The target is a MYND-type domain-containing protein from Aphanomyces, and the sequence used here may be only one domain of it. The site is a mostly helical surface with adjoining loops, and the binder is a 117-residue nanobody. All structures and binding effects described here are predicted by computation, and none is measured.

Target sequence: MEVCGHPLCVEAGTKTCSRCHVRRYCSRECQASDWKAHKPVCAARQPRWHERIPRTRVYERFVVSFQLRVEDEYVFGGEMVGTYGEQTGGEPCAPQFMAYVQLAKAKSVLPSDWTDEDDRQLMQLASGAIHSAIEQSDVVTRFGYGEQLVLRALAETIVGPLGQWVDKY

Starting nanobody: QVQLVESGGGLVQSGDSLRLSCTASGRDVKILMMGWYRQAPGKRRELVADILGSGRTYYADSVKGRFTISRDNTKDTVYLQMNSLKPEDTAVYYCNALGGRGLRDYWGKGTQVTVSS

The two are predicted to dock like this:
């Protein structure tokens, strides 16, 4: 366990800076008192997946994270979820996507100002698209190199490592 | 295939207004969102405004309060009303549509907007 980032503290750094998620602190008091020293280097923080894109494109990216994860489960995990499961007599896509959304909320990966209107817009975009999967190459073509990694990390945060989404057996 | 045809570009003076329009046509693709991007010389293409079928909109900070996007769902047509134009708004404006089960982007050929001082 890393030591608290505050220079005069020797306690375990069990919490992270909420902005950069890198510098560790034992408490909010130590974080606050270290802020003047930390602030100049905190700029190395990577933006969250939804920052710097318009809300209307946030819905698209979130849906794509599900589609990419469905493809990854099939190709790399040998698991039939989403459209692949539905096509072979498994669970329908809509309940699976709804569970994915609820898990995303539980993991606090959606914008902090997310509302019921955002849910409606998300479900409208998702209704047809969740019946498809998307390959990495299409994600790169549509959004640029690196976005496939961001969206994979997002899906992993939501449903866990490949193979763990399907079951706990 | 979806085809997007833009119109309304041109040369205007600073402070003038222009209205761009774009009509989507093509086979059996549900259009979920339409919008406008622009690309100035030497710059990357940037999103200017989007509108979902529900009417929810987004505007880039640089155009808020001056530009208004609207959509006629019966014609699959999107409009961009550009008021108080500035030389900084000079760019090729591209119509965009997002549609189909695969969430594909479709692009127009672009229309030039030039704002002289």
């Amino acid at each position: 366990m890393e030591v608290c980032g505050h220079p005069l503290c020797v306690e375990a750094g069990t919490k992270t800076c909420s902005r950069c998620h890198v510098r560790r602190y034992c408490s909010r008091e130590c974080q606050a008192s270290d802020w003047k020293a930390h602030k100049p280097v905190c700029a190395a923080r990577q933006p969250r997946w939804h920052e710097r894109i318009p809300r209307t494109r946030v819905y698209e990216r979130f849906v794509v994270s599900f589609q990419l994860r469905v493809e990854d489960e099939y190709v790399f995990g040998g698991e039939m979820v989403g459209t692949y499961g539905e096509q072979t007599g498994g669970e329908p896509c809509a309940p699976q996507f709804m569970a994915y959304v609820q898990l995303a909320k539980a993991k606090s990966v959606l914008p902090s100002d997310w509302t019921d209107e955002d849910d409606r817009q998300l479900m409208q975009l998702a209704s047809g698209a969740i019946h498809s999967a998307i390959e990495q190459s299409d994600v790169v073509t549509r959004f640029g190199y690196g976005e496939q990694l961001v969206l994979r990390a997002l899906a992993e945060t939501i449903v866990g490592p490949l193979g763990q989404w399907v079951d706990k057996y | 295939q979806v085809q997007l045809v833009e119109s309304g570009g041109g040369l205007v003076q600073s402070g003038d207004s222009l209205r761009l329009s774009c009509t989507a046509s093509g086979r059996d693709v549900k259009i979920l969102m339409m919008g406008w991007y622009r690309q100035a010389p030497g710059k990357r293409r940037e999103l200017v405004a989007d509108i979902l079928g529900s009417g929810r909109t987004y505007y880039a900070d640089s155009v808020k309060g001056r530009f208004t996007i609207s959509r006629d769902n019966t014609k699959d047509t999107v409009y961009l009303q550009m008021n108080s134009l500035k030389p900084e708004d000079t760019a090729v404006y591209y119509c965009n549509a997002l549609g189909g089960r695969g969430l594909r982007d479709y692009w127009g050929k672009g229309t030039q907007v030039t704002v002289s001082s």

Residues are numbered sequentially along each chain, not by an antibody scheme. The site takes in target P54 to Q67, E117 to I134, D138 and R142. Each mutant is built on and compared with the template, the best design so far. The first template is the starting nanobody, which the model cannot place reliably on the target.

The predicted affinity of L98K sinks below the template's. This swap puts a positive charge in place of a hydrophobic side chain in CDR3. Neither design settles into a reliable pose, so no contacts explain the drop, and L98 stays.

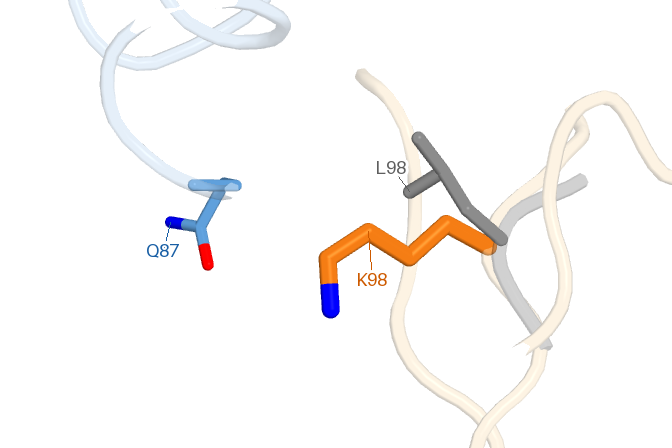
L98K near target Q87, with the old binder laid onto the new pose, the old side chain in gray, the new one in orange and target residues in blue. Each close-up shows one of several predicted models, with close polar atoms joined by dashes; only those that persist from model to model count as bonds in the text.

Versus the template, R104N is predicted to be the stronger binder. The nanobody now adopts a defined pose, although N104, in CDR3, makes no lasting contact with the target. The benefit may come from removing a long, positive side chain near a site that has several arginines of its own. This mutant becomes the template.

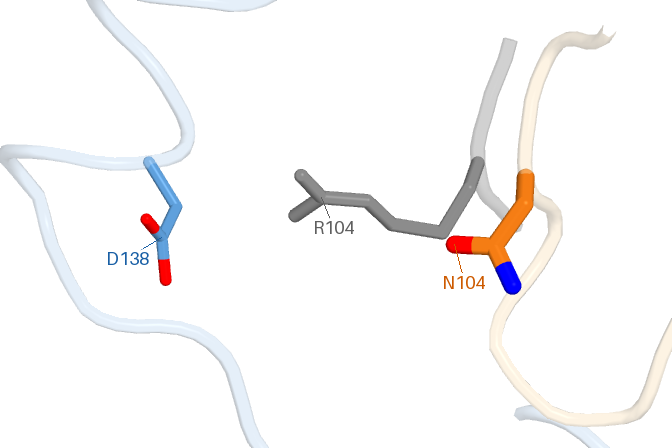
R104N with target D138.

Carrying Y58L+R101E, the binder is greatly impaired in predicted binding. In the template, Y58 of CDR2 rests against target P54, and R101 of CDR3 lies against target G128. The mutant has no reliable pose. Losing an aromatic ring beside a proline could be responsible, as could the charge reversal, and both swaps are dropped.

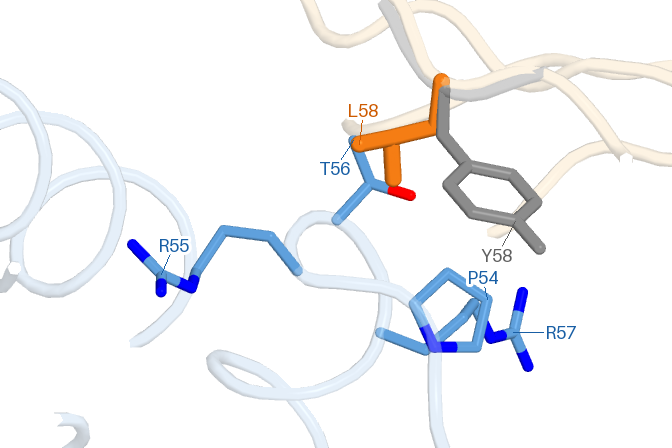
Y58L, laid onto the earlier design's pose, with target P54, R55, T56 and R57.

From what the model says, L103W+D105Y likely diminishes binding by a wide margin. In the template's CDR3, L103 nestles among target E60, V63 and A129 while its backbone hydrogen-bonds to target R142. Binder D105 forms a salt bridge with target R57 but also sits near the like charge of target E60. With both replaced by large aromatics, the pose becomes uncertain. Crowding is a plausible cause, though neither swap can be singled out, and neither is kept.

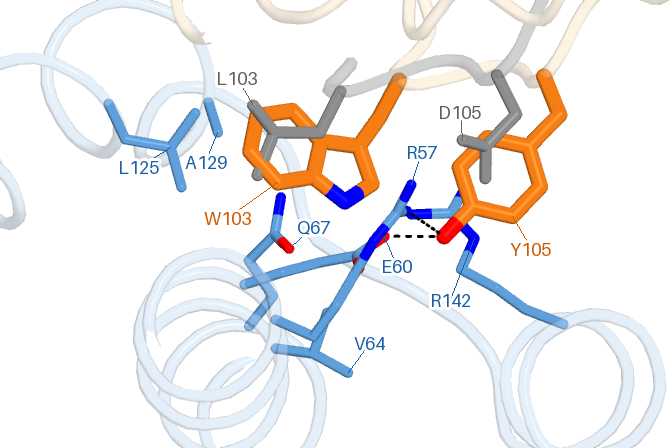
L103W+D105Y with target R57, E60, V64, L125, A129 and R142.

R56Y appears highly beneficial to predicted binding. Binder R56, in CDR2, hydrogen-bonds to target Y59 and forms a salt bridge with target D118, but it also lies close to the positive target R55. The tyrosine instead lies against target T56, E117 and Q121, which suggests that a neutral ring suits this patch of mixed charge better than arginine does.

The interface shifts elsewhere too. Binder L32, Y37 and L103 gain packing against target G128, R57 and L125, respectively, while binder L52 leaves target T56 and binder D105 loses its salt bridge. R56Y is carried forward.

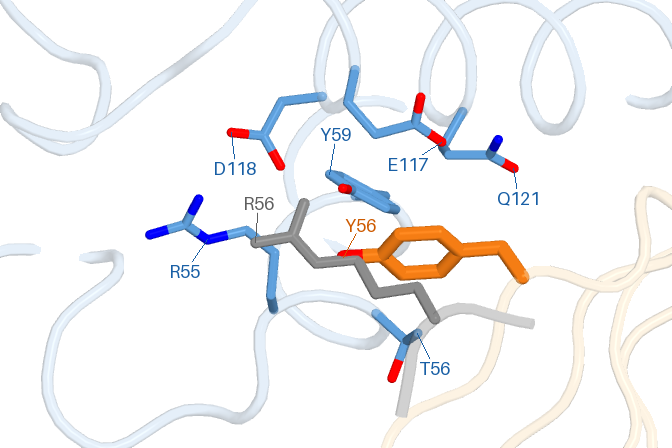
R56Y with target R55, T56, Y59, E117, D118 and Q121.

With S54D+Y56R, the modelled association with the target deteriorates sharply. The restored arginine recovers its old partners, along with its unfavorable neighbor, target R55. Binder D54 keeps the hydrogen bond that serine makes to target Q121 but brings a negative charge close to target E117. Binder L32 and Y37 lose their contacts with target G128 and R57. Undoing R56Y probably accounts for much of the loss, and the aspartate may add to it. The template stands.

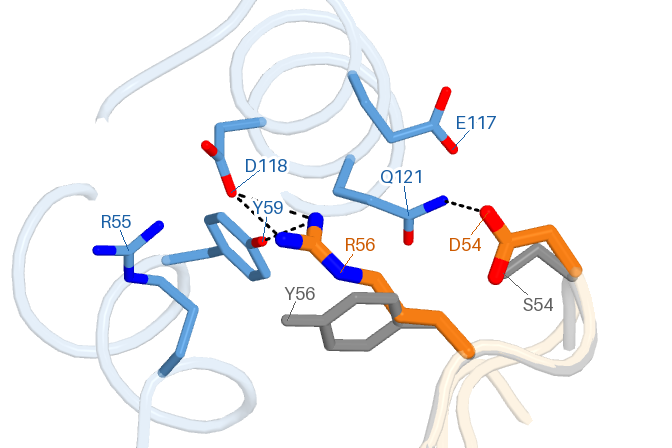
S54D+Y56R, with the old binder laid onto the new pose, beside target R55, Y59, E117, D118 and Q121.

The predicted affinity of G53E+L103M rises above the template's. In CDR2, G53 has no persistent contact, and E53 only grazes target Q124. In CDR3, M103 keeps the leucine's contacts with target E60, V63, A129 and R142, gives up target L125, and reaches target V64 and I134. A flexible methionine may follow this largely hydrophobic surface more closely than a branched leucine. Binder L52 also regains target T56, and binder Y56 adds target Y59. The credit cannot be divided between the swaps, and both enter the template.

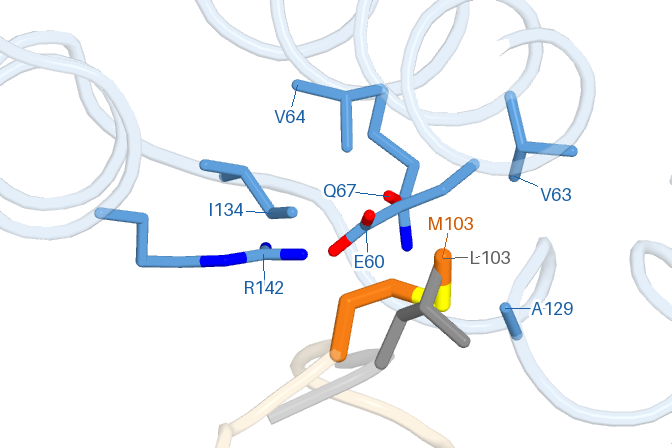
L103M with target E60, V63, V64, A129, I134 and R142.

Against this template, E53H is expected to be the weaker binder. Histidine loses the light touch on target Q124, binder Y56 parts from target Y59, and binder M103 parts from target I134. So marginal a direct contact explains little, and position 53 may act through its charge or through the shape of CDR2. E53 is retained.

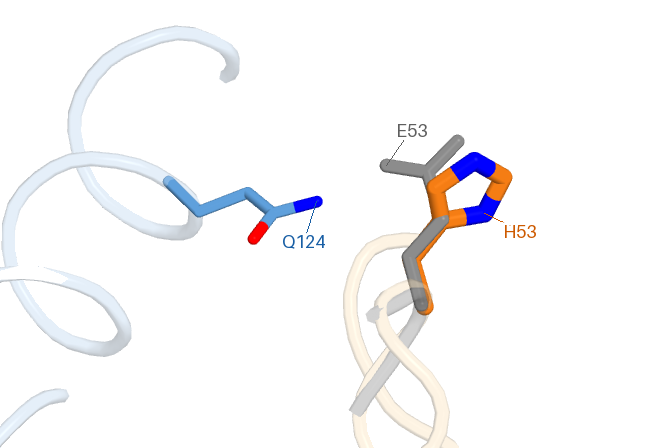
E53H with target Q124.

Carrying G102S, the binder is essentially unchanged in predicted binding. G102, in CDR3, only brushes target S132, I134 and R142. The serine hydrogen-bonds to target R142 through its backbone, while neighboring M103 loses target I134. The gain and loss may offset each other, and the template keeps its glycine.

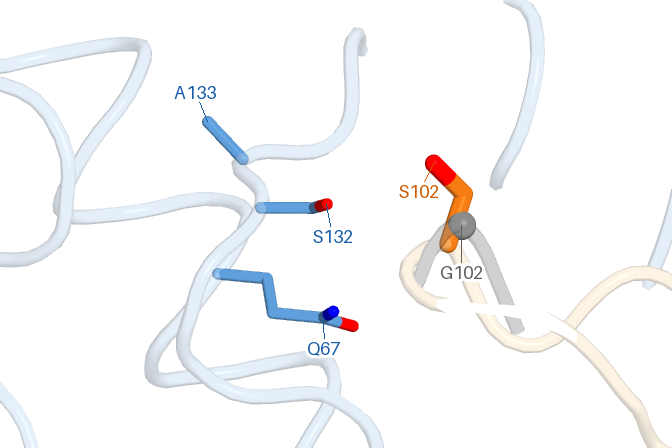
G102S with target Q67, S132 and A133.

According to the model, D105H likely has little effect on binding. Histidine removes the like-charge pairing with target E60 and hydrogen-bonds to both that residue and target R57. Binder G102 and N104 gain hydrogen bonds to target R142, but binder N96 loses its bond to target R57. The chemistry looks more complementary, yet it brings no clear advantage, and the swap is not adopted here.

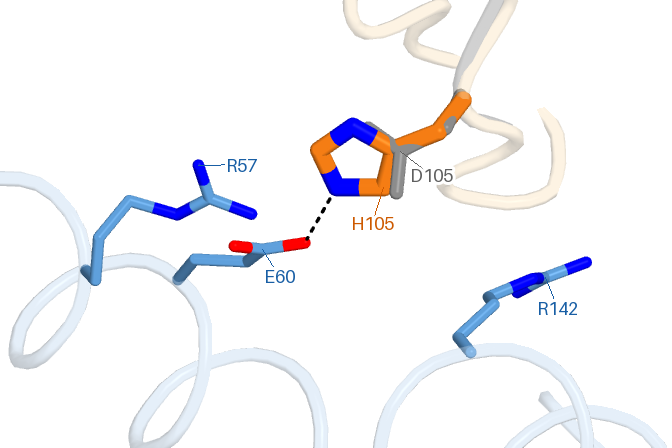
D105H with target R57, E60 and R142.

Y56F+D105E appears inconsequential for predicted binding. Binder F56 covers the same target residues as the tyrosine, namely T56, Y59, E117 and Q121, which suggests that the ring matters more than the hydroxyl. Binder E105 reaches target R142 but remains close to the like charge of target E60. Among other shifts, binder M33 moves from target R57 to L125, and binder M103 from target I134 to L125. The template is unchanged.

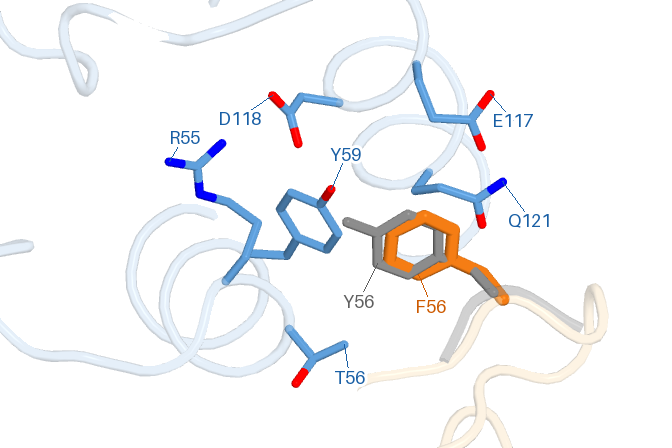
Y56F with target R55, T56, Y59, E117, D118 and Q121.

With G102Q, the modelled association seems to hold. Glutamine hydrogen-bonds to the backbone of target A133, and its own backbone bonds to target R142. Binder M103 gains target L125 but loses target E60 and I134. As with serine, new bonds at position 102 coincide with rearranged packing next door and no net gain, so the swap is set aside.

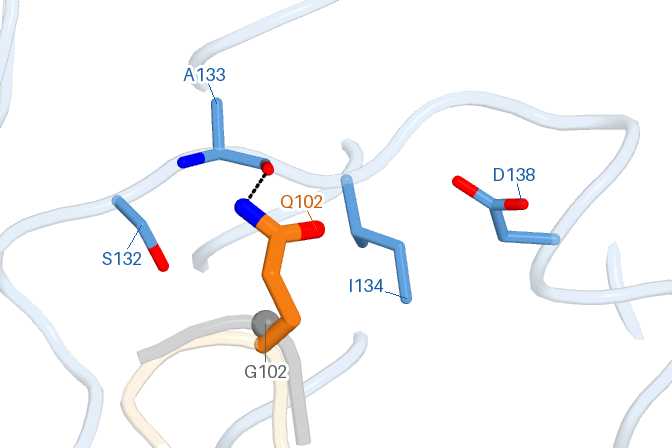
G102Q with target S132, A133, I134 and D138.

The predicted affinity of L52Y falls far below the template's. Binder L52, in CDR2, fits among target T56, Y59 and Q121, and with tyrosine there the model finds no dependable pose. The space probably suits a compact aliphatic side chain and cannot take a longer, rigid ring. L52 stays.

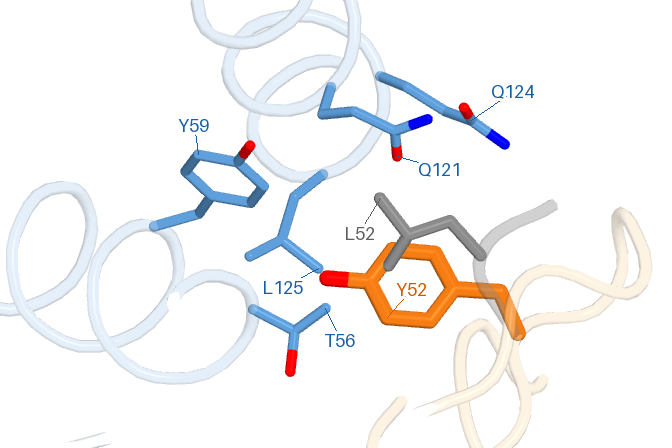
L52Y with target T56, Y59, Q121, Q124 and L125.

Relative to the template, D50N+Y58S is predicted to be a much weaker binder. In CDR2, N50 preserves the aspartate's hydrogen bond and packing with target T56 but cannot form its salt bridge with target R57. Binder S58 bonds to and touches target T56, abandoning target P54. Binder M33 and N96 also lose target R57, and binder M103 loses target E60. The charge at 50 may organize the contacts around that arginine, but the missing ring at 58 could matter as much. Neither swap is kept.

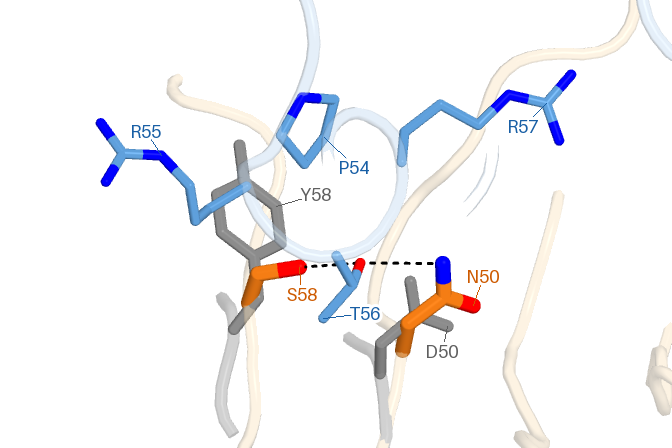
D50N+Y58S with target P54, R55, T56 and R57.

Carrying L98V+G100S+D105H, the binder is improved in predicted binding. All three swaps lie in CDR3. L98 rests against target E60, whereas the shorter valine only skims target R57 and E60. G100 grazes target G128, whereas S100 makes a backbone hydrogen bond to target S132. H105 replaces the like-charge pairing with a hydrogen bond to target E60 and leans on target R142. Binder G102 gains backbone bonds to target S132 and R142, binder M33 gains target L125, and binder M103 loses target I134.

Because D105H alone leaves the prediction level, the gain seems to need at least one of the other swaps, perhaps to reseat the loop against target S132. All three are carried forward.

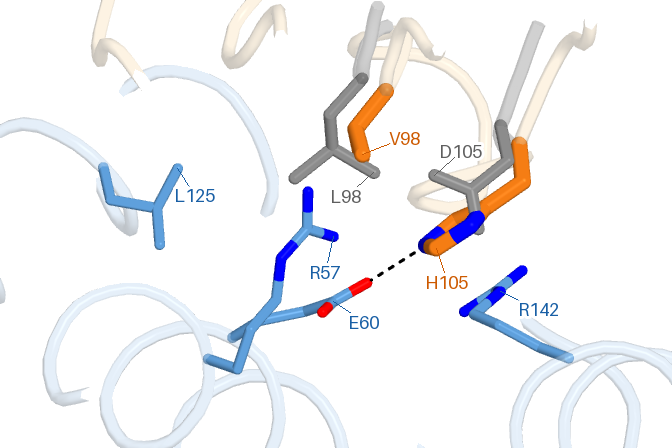
L98V+D105H with target R57, E60, L125 and R142.

This mutant is the best design overall. It differs from the start by G53E+R56Y+L98V+G100S+L103M+R104N+D105H, has a confidently modelled interface and is predicted to bind far better.

Final nanobody: QVQLVESGGGLVQSGDSLRLSCTASGRDVKILMMGWYRQAPGKRRELVADILESGYTYYADSVKGRFTISRDNTKDTVYLQMNSLKPEDTAVYYCNAVGSRGMNHYWGKGTQVTVSS

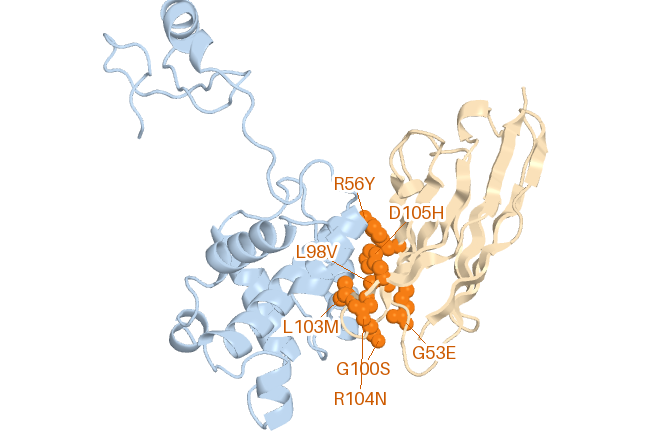
The final complex, with the target in pale blue, the binder in pale orange and the side chains that differ from the start as orange spheres.

Against this target, the predictions favor a CDR2 that covers target P54, T56, Y59 and Q121. The clearest preference is a neutral aromatic at binder position 56, supported by a compact leucine at 52 and by S54 bonding to target Q121. Binder D50 and Y58 are worth keeping, although neither is changed in isolation. Target R57 is met by the D50 salt bridge and by hydrogen bonds from binder N96 and framework Y37.

Across the rest of the site, the predictions favor hydrophobic side chains at binder 32, 33 and 103 around target L125 and A129, with CDR3 backbone bonds to target S132 and R142. Asparagine is preferred to arginine at binder 104, and glutamate to histidine at 53. Position 102 accepts glycine, serine or glutamine, and 105 accepts an acid or histidine, with histidine appearing beside V98 and S100 in the best design.

The predictions argue against arginine at binder 56, lysine at 98 and tyrosine at 52. On the weaker evidence of combined swaps, they also discourage acids at binder 54 and 101 and paired bulky aromatics at 103 and 105.